# Covering a basic, mixed surface on a DUF4258 domain

## The surface and the starting antibody

The surface at issue belongs to the DUF4258 domain-containing protein from Chlorobiaceae. The antibody covers a patch built from helices, strands and loops, rich in arginine and lysine, with a few acidic and aromatic residues set among them.

Target sequence: MLILTRHCKEMLEQRNIVETLVYSAVEKPDKVENHDDGTRHYLKKIDNNNKWLRIIVNVQEDPNKAVTAFFDRRLRKKV

The binder was an antibody Fv, a VH domain paired with a VL domain.

Starting design: VH: EVQLVESGGGLVQPGGSLRLSCAASGFDFEDSFMSWVRQAPGKGPEWVANIEDDGEDKHYVDSVKGRFTISRDNAKNSLYLQMNSLRAEDTAVYYCARQDKAFMKFEYWGQGTLVTVSS VL: DIQMTQSPSSLSASVGDRVTVTCRASEFIDNELNWYQQKPGKAPKVLIYAASRLASGVPSRFSGSGSGTDFTLTISSLQPEDFATYYCQQYYKYPWTFGQGTKLEIK

In silico complex, binder last:
Amino acid sequence: MLILTRHCKEMLEQRNIVETLVYSAVEKPDKVENHDDGTRHYLKKIDNNNKWLRIIVNVQEDPNKAVTAFFDRRLRKKV
Amino acid sequence: EVQLVESGGGLVQPGGSLRLSCAASGFDFEDSFMSWVRQAPGKGPEWVANIEDDGEDKHYVDSVKGRFTISRDNAKNSLYLQMNSLRAEDTAVYYCARQDKAFMKFEYWGQGTLVTVSS
Amino acid sequence: DIQMTQSPSSLSASVGDRVTVTCRASEFIDNELNWYQQKPGKAPKVLIYAASRLASGVPSRFSGSGSGTDFTLTISSLQPEDFATYYCQQYYKYPWTFGQGTKLEIK
Repeated sequence: MLILTRHCKEMLEQRNIVETLVYSAVEKPDKVENHDDGTRHYLKKIDNNNKWLRIIVNVQEDPNKAVTAFFDRRLRKKV
Repeated sequence: EVQLVESGGGLVQPGGSLRLSCAASGFDFEDSFMSWVRQAPGKGPEWVANIEDDGEDKHYVDSVKGRFTISRDNAKNSLYLQMNSLRAEDTAVYYCARQDKAFMKFEYWGQGTLVTVSS
Repeated sequence: DIQMTQSPSSLSASVGDRVTVTCRASEFIDNELNWYQQKPGKAPKVLIYAASRLASGVPSRFSGSGSGTDFTLTISSLQPEDFATYYCQQYYKYPWTFGQGTKLEIK
């Protein structure tokens, strides 16, 4: 089960990212990165624009917490 | 090897302006969130502003909104703070800091540059 | 804005003592709190993140606990190099805010 922190929800609103997209990207990601700080990054390629949505999740808590989400511009540059 | 070096501090009269600079090295600056944090003498730190990696998303503490502008130049690995309409309460050491994306912690700090606003 | 109130403002302790420092948030912040150590003339250094997680390279004698509004930083066996001022910082919502600090003096 995944919950979103208050900061995450505020950033989704500011960035016009729909919450259901965050849940679907965590459920069916295109890439997953495990980081040493206890986070897991879920990456989902979004149709049309070679955009990559990155969801940063604190996985050392139960339930897991999505702490932020954004379109990762660095991955777009690779294309 | 991470280095953050602030410059541009000094003495300025109330109502004046200063531009602070921070030269970054030893990490991927263009992939980093950056902040300015200040500390008045004898006081705790105060977060002032941050800027995300592409320079689009910026946030400010209310006391500086409309007076201070944070910016970055990723080609020069540099962070800036334009400070206008300075007040005595802006007197502090100003630190450049790299902000963590997950836990909003300030892992790397420069040594700071002193700004004194006084008649 | 979320106010962070630390107590005590200062304390003295001896090498080997167990020391606790508290931080209280003016509203619920879950566990979204970091602790910093600052020595004179230096920038702060992060010790603890997410209320209880030890930052890289920080000695294991440091620990953090708490959730909601009440948090503690503990040093289990005080060392001479732990003379410093300690700050908490919340990241629950903007603006990020720090406590006013606790100054720890070694006898």

Numbers run sequentially along each chain as shown, not by an antibody scheme. All the structures and rankings here were computed, and no experiment has tested them.

In the starting model, VH met the basic side of the patch with acids: Glu52 and Asp57 paired with target Arg15, and Asp54 with Arg73. VL Asp30 paired with target Lys65, while VL Tyr94 and Trp96 lay against His7. Each design below changed the best version so far, called the baseline, and replaced it only if predicted to be better.

## The CDR-H3 tip and target Arg6

The first design carried the VH replacement F103L, in CDR-H3. It was far inferior to the baseline by the score, and the baseline stood. Phe103 had rested against target Asp37, Thr39 and Asn58, whereas the model could not place Leu103 with confidence. Leucine is smaller than phenylalanine and lacks its aromatic ring, which probably left this site poorly filled.

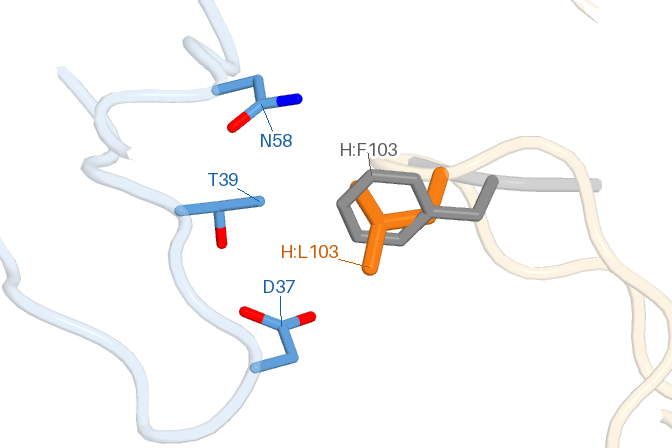
Close-up of VH F103L, with the old side chain in gray, the new one in orange and target residues Asp37, Thr39 and Asn58 in blue. Dashes in these pictures mark polar contacts in a single prediction; a bond that most other predictions lack is treated as absent in the text.

Next came Y92D in CDR-L3 of VL. Predicted affinity rose, and Asp92 joined the baseline. Tyr92 had lain against target Arg6; Asp92 kept that contact and added a salt bridge to the arginine, along with a backbone-to-backbone hydrogen bond with His7. Elsewhere, VL Glu27 also formed a salt bridge with Arg6. The likely reason for the gain is charge: an acid suits a basic arginine better than a neutral tyrosine does.

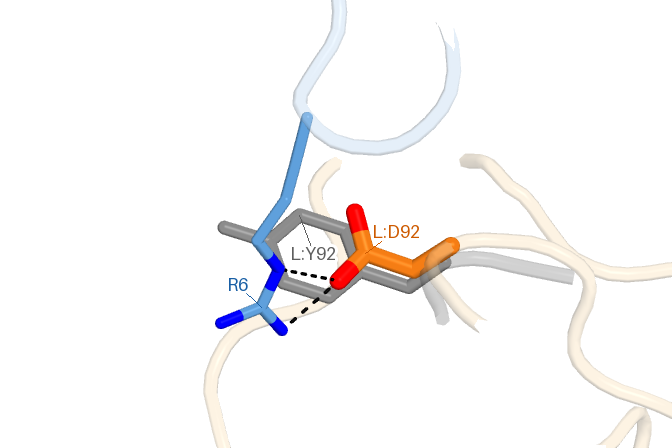
Close-up of VL Y92D beside target residue Arg6.

## From target Phe70 across to Lys65

The following design made the replacement F33W in CDR-H1 of VH. By the score it was level with the baseline, which stayed as it was. Both Phe33 and Trp33 sat against target Phe70, while VH Met104 lost its contact with His7. One aromatic side chain had replaced another, which may be why so little changed.

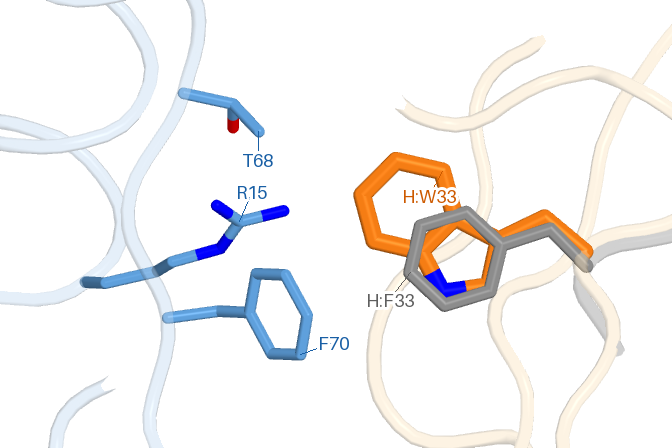
Close-up of VH F33W with target residues Arg15, Thr68 and Phe70.

In CDR-L1 of VL, the replacement was E32Q. This design was superior by the score, and Gln32 was carried forward. That was not what the contacts alone would suggest: Glu32 had formed a salt bridge with target Lys65, whereas Gln32 only grazed Thr5. The listed contacts do not explain the gain.

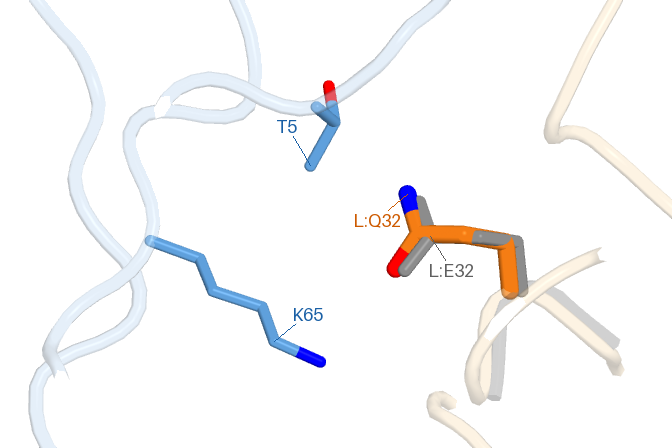
Close-up of VL E32Q with target residues Thr5 and Lys65.

## Between Arg6 and Glu10, and along the strand edge

Attention returned to CDR-L3 of VL with K93D. Predicted affinity decreased, so Lys93 remained. Lys93 had lain against target Arg6 despite their matching positive charges. Asp93 turned that into a salt bridge, but it also brought a negative charge close to target Glu10, and VL Phe28 lost a backbone hydrogen bond to Arg6. Repulsion from Glu10 may have outweighed the new attraction.

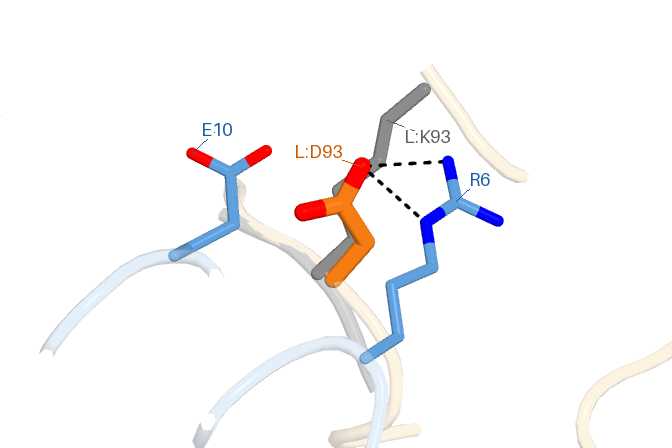
Close-up of VL K93D with target residues Arg6 and Glu10.

R53Y, in CDR-L2 of VL, was tried next. Predicted affinity increased, and Tyr53 entered the baseline. Arg53 had hydrogen-bonded to the backbone of target Asp37 and to Asn58 and Gln60, and had also lain against Gln60. Tyr53 gave up those hydrogen bonds, spread over Gln60 and Glu61, and formed a hydrogen bond to Glu61. An aromatic ring with a hydroxyl group can do both jobs, though the contacts alone did not settle why the exchange paid.

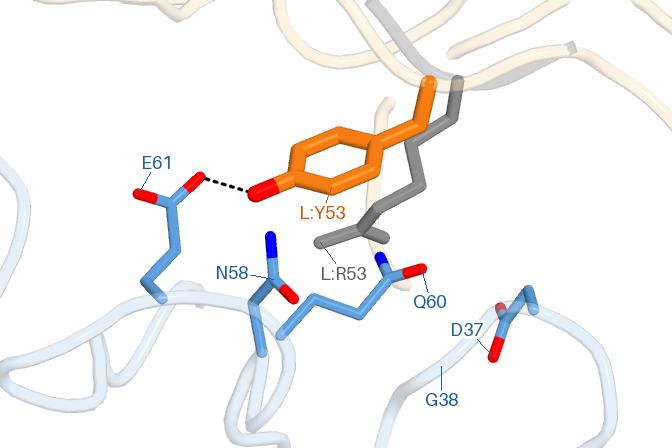
Close-up of VL R53Y with target residues Asp37, Gly38, Asn58, Gln60 and Glu61.

The next design had N31T, in CDR-L1 of VL. There was no real change in predicted affinity, and Asn31 stayed. Both side chains hydrogen-bonded to target Glu61 and Lys65. Nearby, VL Tyr49 gained contact with Asp37 while Tyr53 lost its hydrogen bond to Glu61. Asparagine and threonine are both polar and uncharged, which fits the even result.

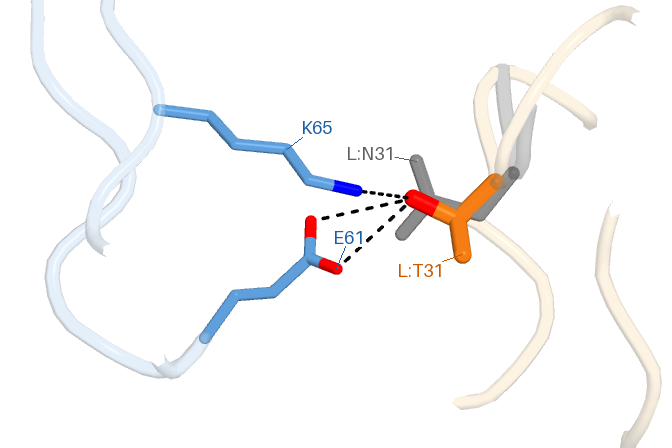
Close-up of VL N31T with target residues Glu61 and Lys65.

## The arginines facing VH

Two VH replacements were then made together: E30W in CDR-H1 and E56L in CDR-H2. The pair matched the baseline by the score and was not adopted. In the baseline, neither glutamate had a lasting contact with the target. Trp30 gained a backbone hydrogen bond to target Arg73 and lay against Arg74, while Leu56 still touched nothing consistently. Why the new tryptophan contacts brought no predicted gain is not clear from the model.

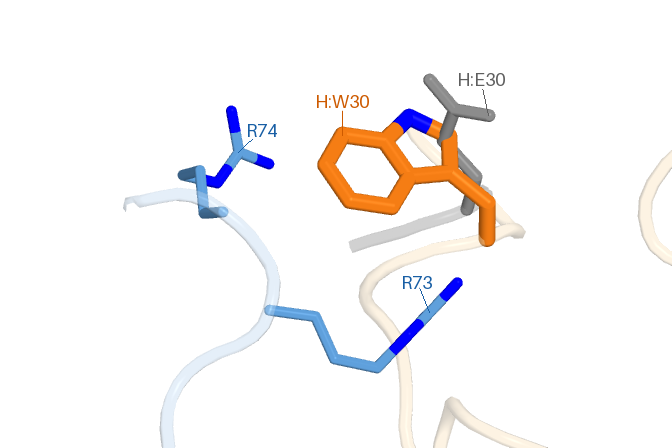
Close-up of VH E30W with target residues Arg73 and Arg74.

Also in CDR-H2 of VH, E52D was a shorter step. Predicted affinity held steady, and Glu52 was retained. Glu52 had formed a salt bridge with target Arg15; Asp52 made no lasting contact. Aspartate carries the same charge on a shorter side chain, so it may simply have fallen short of the arginine, at no visible cost to the ranking.

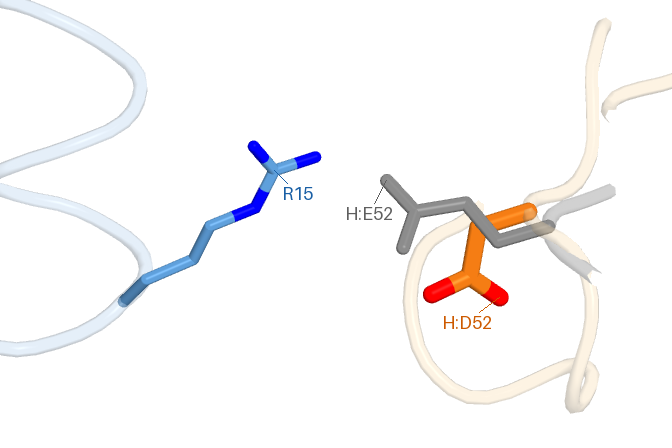
Close-up of VH E52D with target residue Arg15.

## The seam between VH and VL, over His7

One design combined M104S in CDR-H3 of VH with K93D in CDR-L3 of VL. Predicted affinity fell by a wide margin, and the baseline was kept. Met104 had made only slight contact with target His7, and Ser104 made none that lasted. Asp93 again paired with Arg6 and again sat near Glu10. K93D had already been unfavorable alone, in an earlier baseline, so the same charge clash may have contributed. M104S was never tried alone, and its share is unknown.

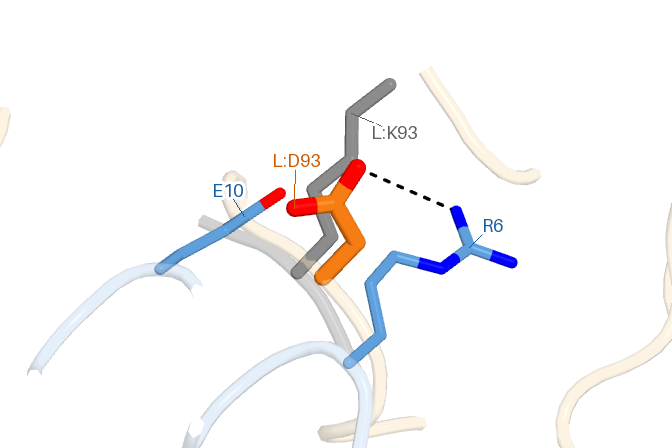
Close-up of VL K93D, from the design that also carried VH M104S, with target residues Arg6 and Glu10.

Two VL replacements followed, N31T in CDR-L1 and K93S in CDR-L3. Together they were superior to the baseline by the score, and both were kept. Thr31 preserved the hydrogen bonds to target Glu61 and Lys65. Ser93 still lay against Arg6 and now hydrogen-bonded to both Arg6 and Glu10, although the salt bridge from VL Asp92 to Arg6 was lost. A small, neutral, polar residue probably sits more easily between a base and an acid than either charge does. N31T alone had been neutral in this same baseline, which points towards K93S, but serine was not tested by itself.

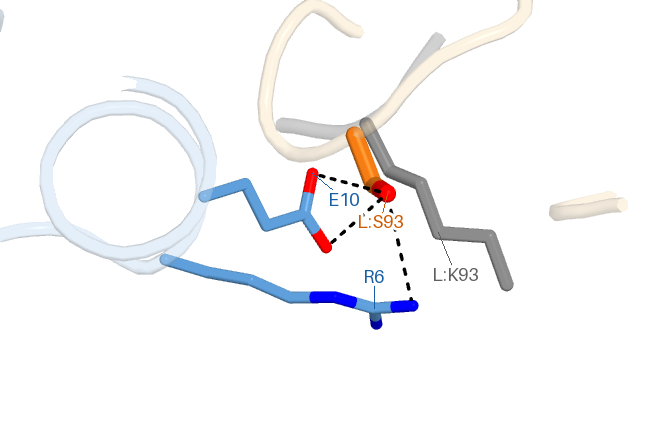
Close-up of VL K93S, from the design that also carried VL N31T, with target residues Arg6 and Glu10.

W96F, also in CDR-L3 of VL, came next. The score hardly separated it from the baseline, and Trp96 stayed. Both side chains lay against target His7. Each is aromatic, so the character of the contact was probably preserved.

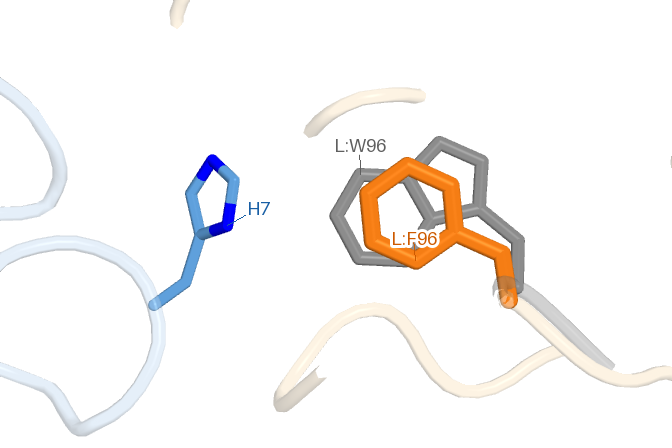
Close-up of VL W96F with target residue His7.

## Arg15, the CDR-L2 edge and Phe70 again

VH E52D was repeated in CDR-H2, now in the updated baseline. Predicted affinity was again essentially unchanged, and Glu52 remained. As before, the salt bridge to target Arg15 disappeared with the shorter acid. VH Asp57 had also paired with Arg15 in the starting model, so the arginine may not have depended on residue 52 alone.

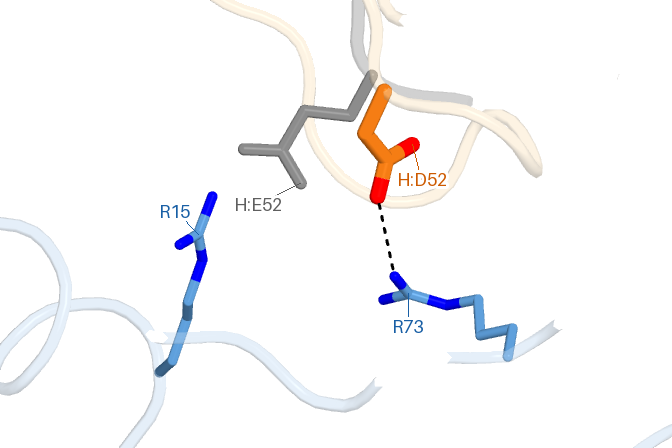
Close-up of VH E52D with target residues Arg15 and Arg73.

Y53R then restored the original arginine in CDR-L2 of VL. It came out even with the baseline, and Tyr53 was kept. Tyr53 had hydrogen-bonded to the backbone of target Gln60 and lain against Gln60 and Glu61. Arg53 instead reached the backbone of Asp37 and the side chain of Asn58, still touching Gln60. Both residues are large and can hydrogen-bond, so either may serve here; tyrosine's earlier advantage did not show up in this later baseline.

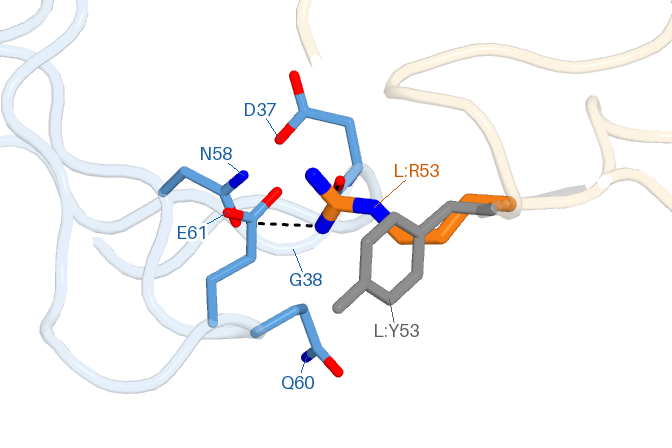
Close-up of VL Y53R with target residues Asp37, Gly38, Asn58, Gln60 and Glu61.

Two positions along CDR-L2 of VL, A55Q was tested. It neither raised nor lowered predicted affinity appreciably, and Ala55 stayed. Neither side chain made a lasting contact with the target, so a longer polar group probably had nothing to work on.

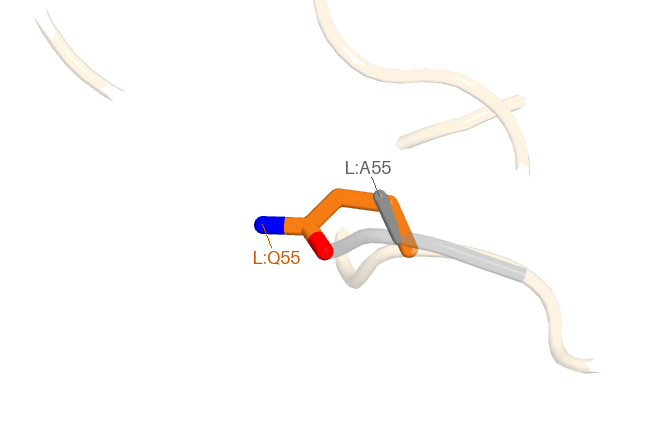
Close-up of VL A55Q, with no target residue near enough to be drawn.

F33W returned in CDR-H1 of VH. The score was again about equal, and Phe33 was retained. This time Phe33 had no lasting target contact, while Trp33 lay against target Phe70; meanwhile VL Ser93 lost its hydrogen bond to Arg6. The gain and the loss may have offset each other.

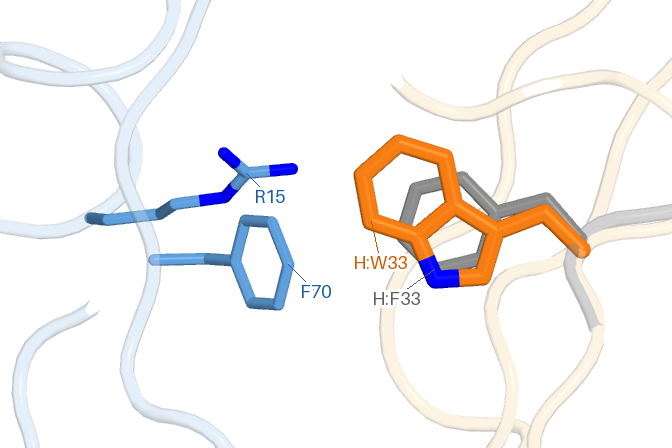
Close-up of VH F33W with target residues Arg15 and Phe70.

## The best design

The best design overall was therefore the one that brought in N31T and K93S, on top of Y92D, E32Q and R53Y. All five replacements are in VL. It was far superior to the starting design by the score, and its interface was predicted with confidence.

Final design: VH: EVQLVESGGGLVQPGGSLRLSCAASGFDFEDSFMSWVRQAPGKGPEWVANIEDDGEDKHYVDSVKGRFTISRDNAKNSLYLQMNSLRAEDTAVYYCARQDKAFMKFEYWGQGTLVTVSS VL: DIQMTQSPSSLSASVGDRVTVTCRASEFIDTQLNWYQQKPGKAPKVLIYAASYLASGVPSRFSGSGSGTDFTLTISSLQPEDFATYYCQQYDSYPWTFGQGTKLEIK

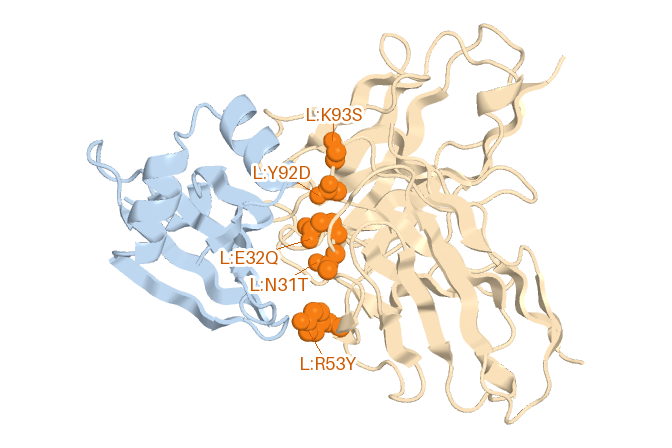
The whole final complex, with the target in pale blue, the binder in pale orange and the side chains that differ from the start as orange spheres.

## What this target wants from a binder

The predictions favored an aromatic anchor at VH 103, where phenylalanine met Asp37, Thr39 and Asn58 and leucine was much worse. Aromatic residues also served at VH 33 and VL 96, with phenylalanine and tryptophan about equal at each.

Around Arg6, they favored an acid at VL 92, but not at VL 93, where Glu10 lies close by. Serine looked best at VL 93, with the reservation that it was tested only alongside N31T. At VL 32, neutral glutamine was preferred to glutamate, for reasons the contacts leave open.

Other positions were more forgiving. VL 31 accepted asparagine or threonine, and VH 52 accepted either acid. At VL 53, tyrosine beat arginine once and tied with it later. VL 55 seemed to matter little.

What the predictions advise against is shrinking the aromatic residue at VH 103 or placing an acid beside Glu10. Losing Met104 at the VH–VL seam may also be risky, but that remains unresolved.